Scientist: A leucine near the end of a helix stands out at this site, touched by two loops of our starting nanobody. The target is a Sigma-70-like protein from Lentzea.

Target sequence: MSSSTLPGSWPLVVLTDEQHEVLRLRVVHGLSAEQAALVLGSTPAEVRLVQHQALEALRAVITGSWPLPP

Starting nanobody: EVQLLESGGGEVQPGGSLRLSCAASGFTVSDARMSWYRQAPGKQREWVSTISPDGEILYAESVKGRFTISRDNAKNTLYLQMSSLRAEDTAVYYCAKIELRSESDPPGRPSSFYWGQGTLVTVKP

Modelled complex:
Amino acid sequence: MSSSTLPGSWPLVVLTDEQHEVLRLRVVHGLSAEQAALVLGSTPAEVRLVQHQALEALRAVITGSWPLPP
Amino acid sequence: EVQLLESGGGEVQPGGSLRLSCAASGFTVSDARMSWYRQAPGKQREWVSTISPDGEILYAESVKGRFTISRDNAKNTLYLQMSSLRAEDTAVYYCAKIELRSESDPPGRPSSFYWGQGTLVTVKP
């Protein structure tokens, strides 16, 4: 089940396109919530909420129904 | 209906310049938040630049100082002027109109993700 998933390469397939894009802008590009909101046509509060939801989804995969990689 | 058509890609030597165009229809470019994205072979799509309706501009750090986003409202067209091109700029470049749903929006409003077909930029090694 988890053979396609490794540490440092955990799948982002559980994320919505919105969640993935927020993480890309915030984490990969280092944009502030304000700057990411400008790119996405959203608000900083929504960006922070979507980011939180994305991180919670990744945490659930790691700790919940997804076995830890060897 | 929203349509985005990129053009202007091609092969260029390192240090060269290209101008990409994105002809838009179905909406007014100056009323929208417009972006450029790129995707190199085998890589995830990467944000490049955004211009807001108010004219505020952001660039990815990797292109800052080399690329310039602009628009021509009379032609309803978005541009990306690229200079000092490097091999790592080789990618398919996409024009995009993306808006994330806000909590202040009415329930059920979907996020808008519109992409063109892309135009290939190849910077020769």

Numbering runs sequentially along each chain, with no antibody scheme. How do the two meet?

Colleague: The structures, and every verdict on whether an edit helps, hurts or preserves binding, are computed rather than measured. That leucine is the target's L38, followed by V39, L40 and a loop at G41 and S42. The binder's three CDR loops gather around this stretch, and CDR3 also reaches target E18. From the framework, W47 lies against target L25, H29, L31 and V39, while Y37 hydrogen-bonds to target E21.

Scientist: What does R33->E do in the binder's CDR1?

Colleague: The modelled interaction gets weaker. R33 hydrogen-bonds to the backbone of target L38 and rests against L38, V39 and G41. The glutamate candidate cannot be placed reliably, but its side chain cannot donate that hydrogen bond, which may explain the loss.

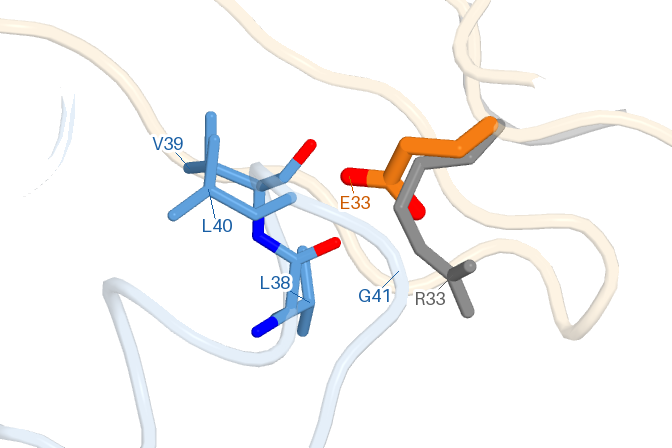
Binder edit R33->E is overlaid on the earlier pose near target L38 to G41, with the old side chain gray, the new one orange and target residues blue. The close-ups each come from a single predicted structure, whose polar contacts are dashed; the discussion ignores those that don't recur across predictions.

Scientist: And L58->S, in CDR2?

Colleague: That candidate is predicted to bind worse than the start. Binder L58 covers target Q35 and L38. The new pose is uncertain, but a small polar serine probably cannot replace that hydrophobic cover.

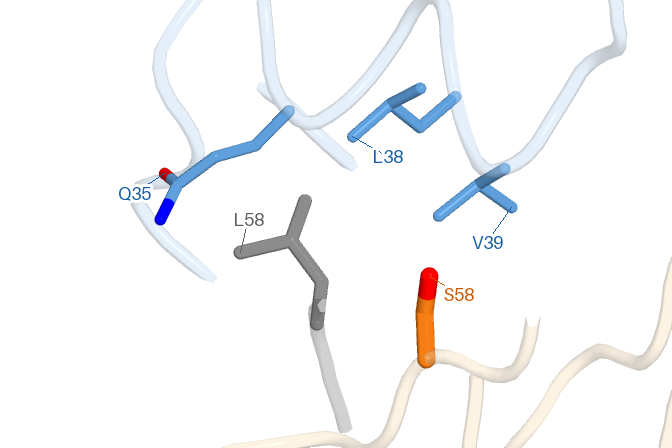
Binder edit L58->S is shown with target Q35, L38 and V39.

Scientist: How does F113->I fare in CDR3?

Colleague: The modelled interface deteriorates. The binder's phenylalanine lies against target D17 and E18. Isoleucine may lack the reach and flat face for this, though there is no dependable pose to confirm it.

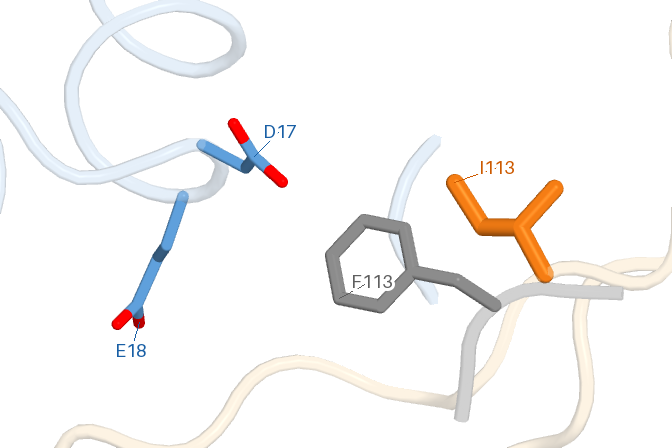
Binder edit F113->I appears beside target D17 and E18.

Scientist: Back in CDR2, what about L58->Y?

Colleague: It is predicted to bind worse, so the start remains the running best. How tyrosine would meet target Q35 and L38 is unresolved. With serine also losing, leucine's size and nonpolar character may both matter.

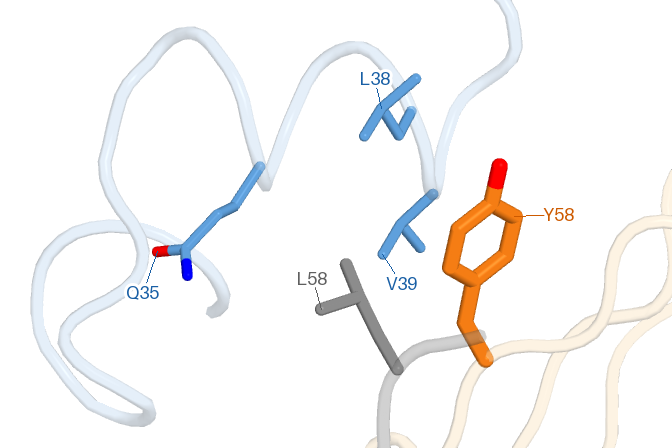
Binder edit L58->Y is drawn with target Q35, L38 and V39.

Scientist: What happens with P110->L in CDR3?

Colleague: The modelled interaction gets much stronger, and this becomes the running best. Proline has no steady target contact, whereas leucine rests against target E18 and hydrogen-bonds to it through the backbone. Replacing proline frees a backbone NH, which plausibly suits that acidic residue. Elsewhere, binder I98 now meets target L40, and binder R45 forms a salt bridge with target E21, although it also nears the target's positive R24.

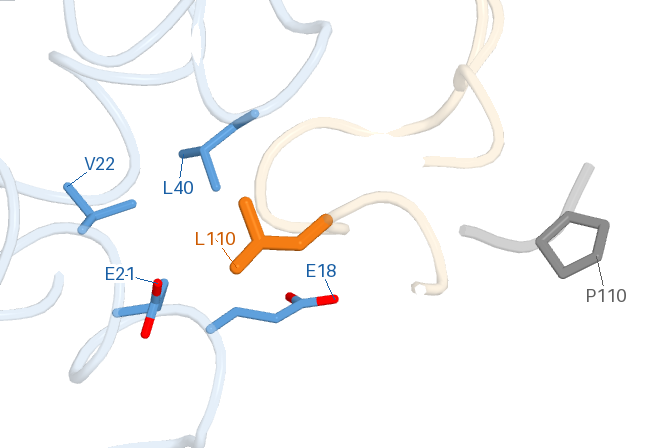
Binder edit P110->L is shown near target E18, E21, V22 and L40, with the old binder overlaid on the new pose.

Scientist: With L110 carried forward, what does R33->L do?

Colleague: The modelled interface deteriorates sharply. In the running best, R33 still bonds to the backbone of target L38 and touches G41. The candidate has no trustworthy pose, but leucine, like glutamate, lacks a side-chain donor. The exposed carbonyls at this helix end probably favor arginine's hydrogen bonding and positive charge.

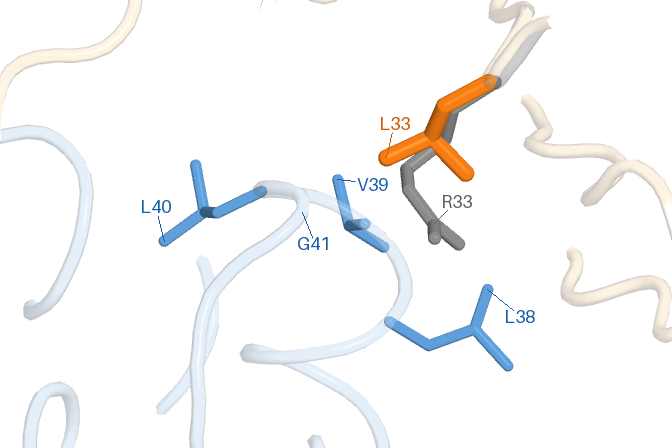
Binder edit R33->L is overlaid on the earlier pose beside target L38 to G41.

Scientist: And I98->W, at the base of CDR3?

Colleague: The modelled interaction weakens. Both side chains lie against target L40, so the contacts do not explain the difference. Tryptophan may simply be too bulky here.

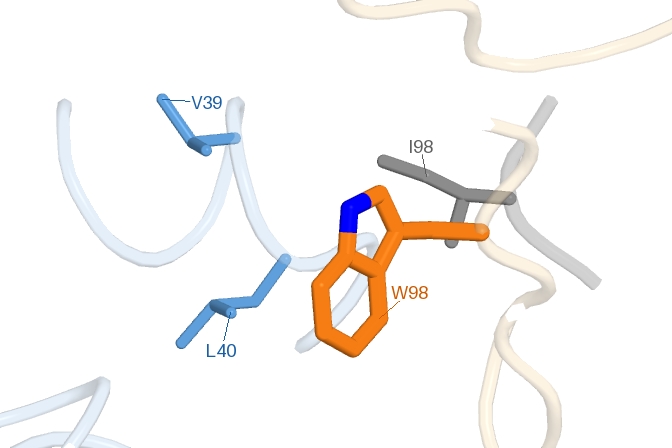
Binder edit I98->W appears with target V39 and L40.

Scientist: Further along that loop, how about R109->Y?

Colleague: Predicted binding stays about the same, and the edit is not kept. Arginine lies against target E18 and forms a salt bridge with it, while tyrosine only grazes it. That bridge apparently adds little, as is common when water competes for the charges.

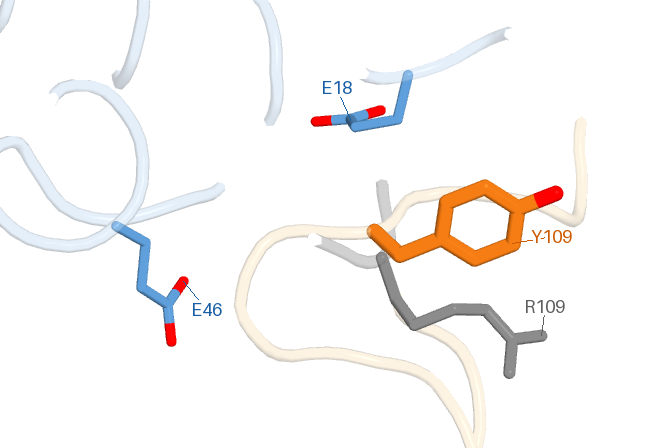
Binder edit R109->Y is shown with target E18 and E46.

Scientist: What does the binder make of I98->T?

Colleague: The modelled interface holds level, and the running best keeps isoleucine. Firm contact with target L40 gives way to a light touch on V39, L40 and G41. This position seems to tolerate a small branched residue more readily than a large ring.

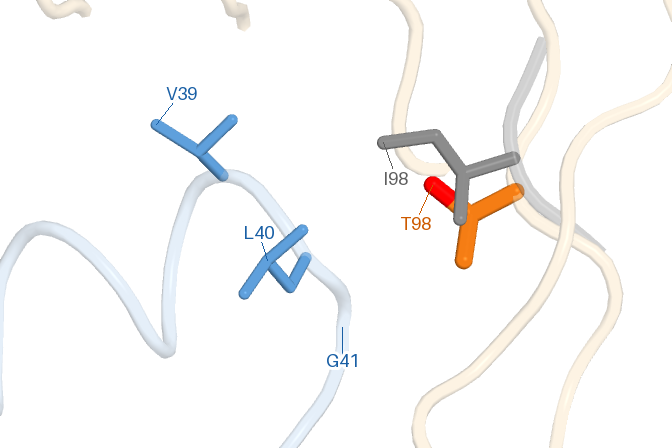
Binder edit I98->T is drawn beside target V39, L40 and G41.

Scientist: What about E56->Y in CDR2?

Colleague: The candidate is predicted to bind worse. Either residue rests on target L38, but binder R45 loses its salt bridge to target E21, along with its unfavorable closeness to R24. The ring may shift how the nanobody sits, though these opposing changes leave the cause unclear.

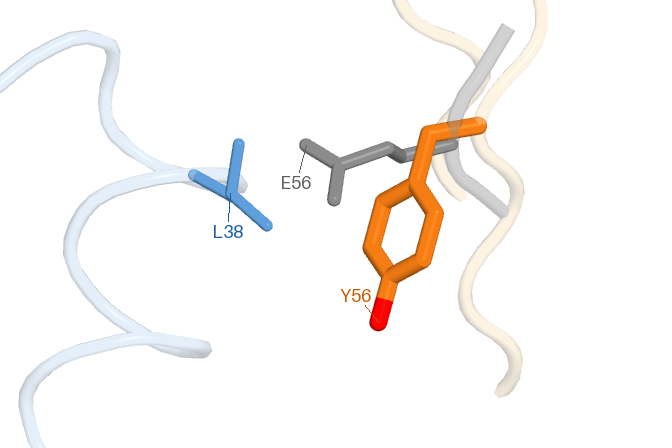
Binder edit E56->Y is shown against target L38.

Scientist: Suppose CDR1 and CDR3 change together, with R33->P/D105->G/G108->S?

Colleague: The modelled interaction gets weaker. Binder P33 only skims target L38, V39 and G41, without arginine's hydrogen bond. Position 105 has no steady contact either way, and S108 loses glycine's faint contacts with target E18, E46, V50 and Q53. The missing arginine fits the earlier losses, but no single edit can be blamed.

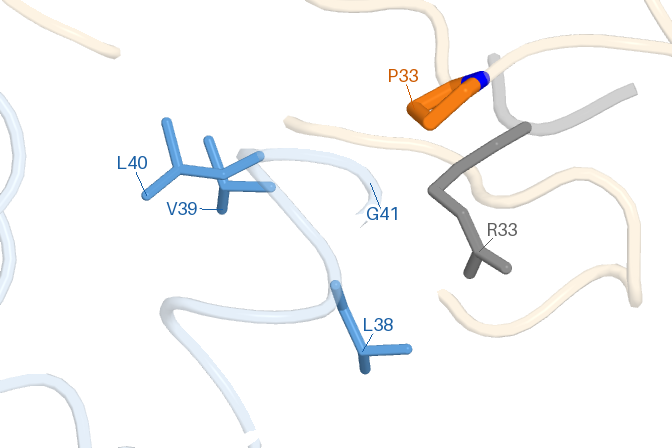
Binder edit R33->P appears beside target L38 to G41.

Scientist: How does L100->P do in CDR3?

Colleague: The modelled interface improves, giving a new running best. Binder L100 by now rests on target G41, which proline hardly reaches, and framework Q44 gains a hydrogen bond to target H20. The local contacts do not explain the gain. Proline might hold the loop in a favorable shape.

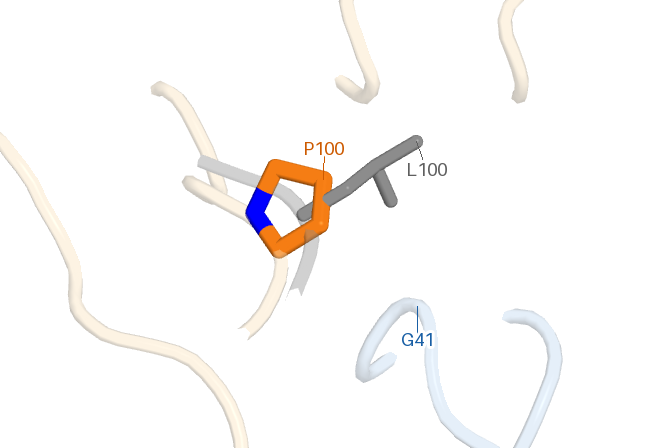
Binder edit L100->P is drawn with target G41.

Scientist: On the binder carrying P100 and L110, what does L110->I do?

Colleague: The modelled interaction is essentially unchanged, so leucine stays. It touches target E18 and V50, and isoleucine adds L40, S42, E46 and V47, while the bond from binder Q44 to target H20 disappears. Touching more residues need not mean better predicted binding.

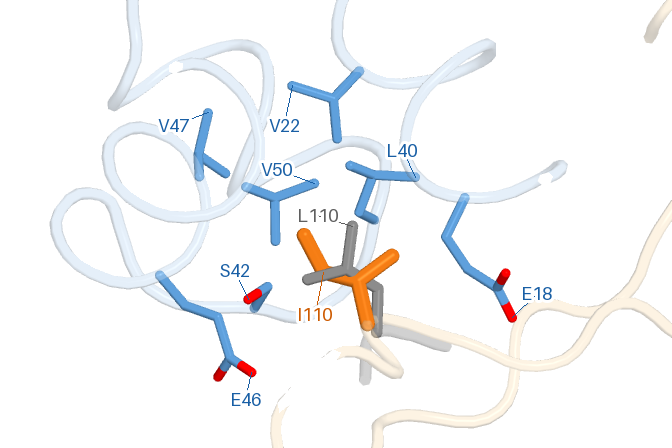
Binder edit L110->I is shown among target E18, V22, L40, S42, E46, V47 and V50.

Scientist: And S52->R/G108->A/S111->K, across CDR2 and CDR3?

Colleague: That candidate is predicted to bind far worse. Beforehand, binder S52 brushes target L38, binder G108 brushes target V50, and binder S111 hydrogen-bonds to the backbone of target L40. Afterwards, no reliable arrangement emerges. Each edit enlarges a small residue near the target, so crowding is plausible, but their effects cannot be separated.

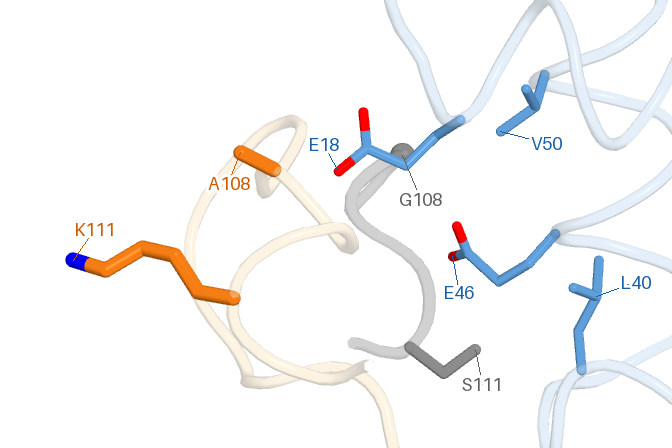
Binder edits G108->A/S111->K are overlaid on the earlier pose near target E18, L40, E46 and V50.

Scientist: What comes of L58->N in CDR2?

Colleague: The modelled interaction becomes much weaker. Leucine still covers target Q35 and L38, and the asparagine candidate's placement is uncertain. Asparagine is close to leucine in size but polar, which suggests that this patch needs hydrophobic contact as well as fit.

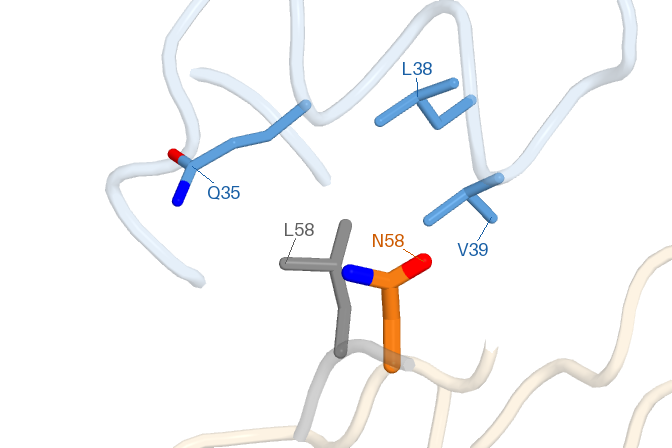
Binder edit L58->N appears with target Q35, L38 and V39.

Scientist: How about reversing a CDR3 charge with R101->E?

Colleague: The modelled interface deteriorates greatly. Arginine lightly touches target E46, and glutamate puts a negative charge close to that acid, so repulsion is the likely cause. Binder Q44 also loses its bond to target H20. A regained backbone bond from binder L110 to target E18 does not compensate.

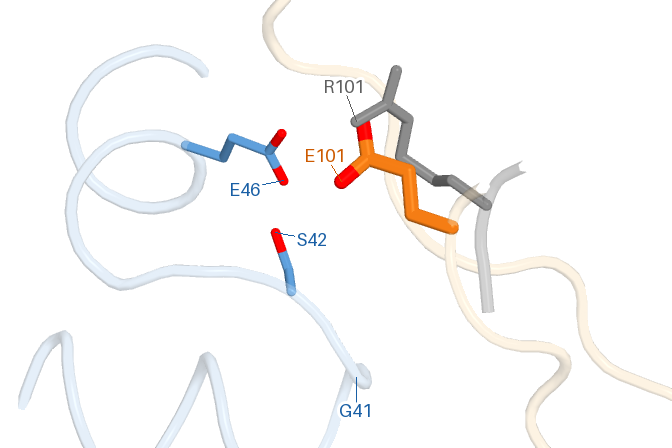
Binder edit R101->E is drawn near target G41, S42 and E46.

Scientist: What about I98->V/E103->S/S111->G, all in CDR3?

Colleague: This candidate is predicted to bind better and becomes the running best. Binder V98 only grazes target V39, L40 and G41, where isoleucine rested on L40, and position 103 has no steady contact before or after. Serine's bond to the backbone of target L40 becomes a backbone-to-backbone bond from G111. Binder R101 gains a similar bond with target G41 and contact with S42, and binder T50 meets target L38. Binder Y37 loses its packing against target E21, and binder Q44 its bond to target H20. Smaller side chains may let the two backbones approach, but the credit belongs to the edits as a group.

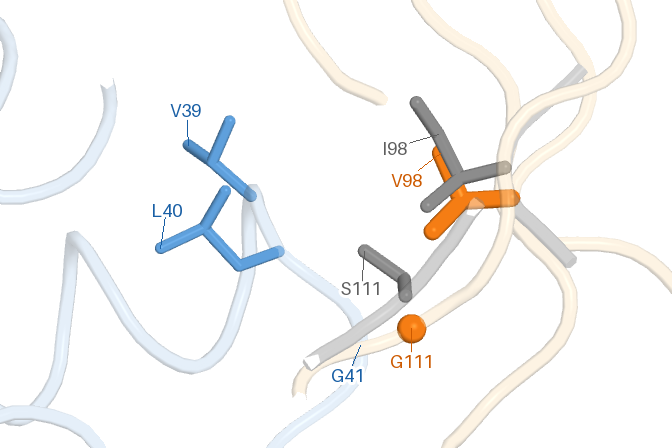
Binder edits S111->G/I98->V are shown with target V39, L40 and G41.

Scientist: Which design is best overall?

Colleague: The one carrying I98->V/L100->P/E103->S/P110->L/S111->G. It is predicted to bind far better than the start, with moderate confidence in its modelled interface.

Final nanobody: EVQLLESGGGEVQPGGSLRLSCAASGFTVSDARMSWYRQAPGKQREWVSTISPDGEILYAESVKGRFTISRDNAKNTLYLQMSSLRAEDTAVYYCAKVEPRSSSDPPGRLGSFYWGQGTLVTVKP

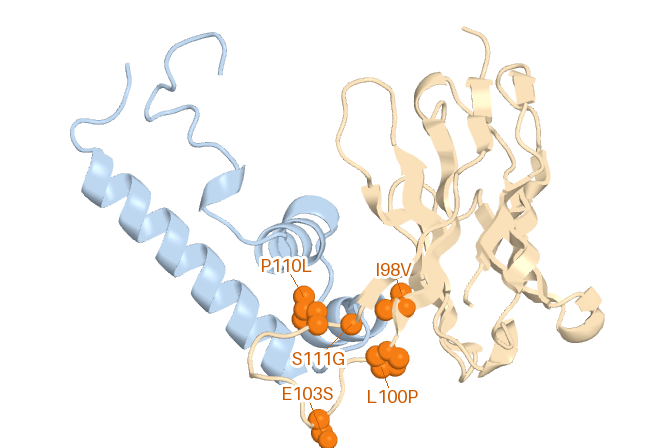
The whole final complex shows the target in pale blue and the binder in pale orange, with side chains that differ from the start as orange spheres.

Scientist: So what does this target want from a binder?

Colleague: The predictions favor hydrophobic cover around target L38 to L40, combined with hydrogen bonds to the backbone where that helix ends. On the binder, that means arginine at 33, leucine at 58 and phenylalanine rather than isoleucine at 113. Framework W47 and Y37 supply packing and a hydrogen bond, though no edit tests them.

In CDR3, they favor leucine or isoleucine at 110 and proline at 100. They also favor a modest branched side chain at 98, arginine at 101 near target E46 and, as part of a combined change, glycine at 111 against the backbone of target L40.

They disfavor proline at binder position 110, an acid at 101, large rings at 56 or 98, polar replacements at 58, losing R33, and enlarging 52, 108 and 111 together.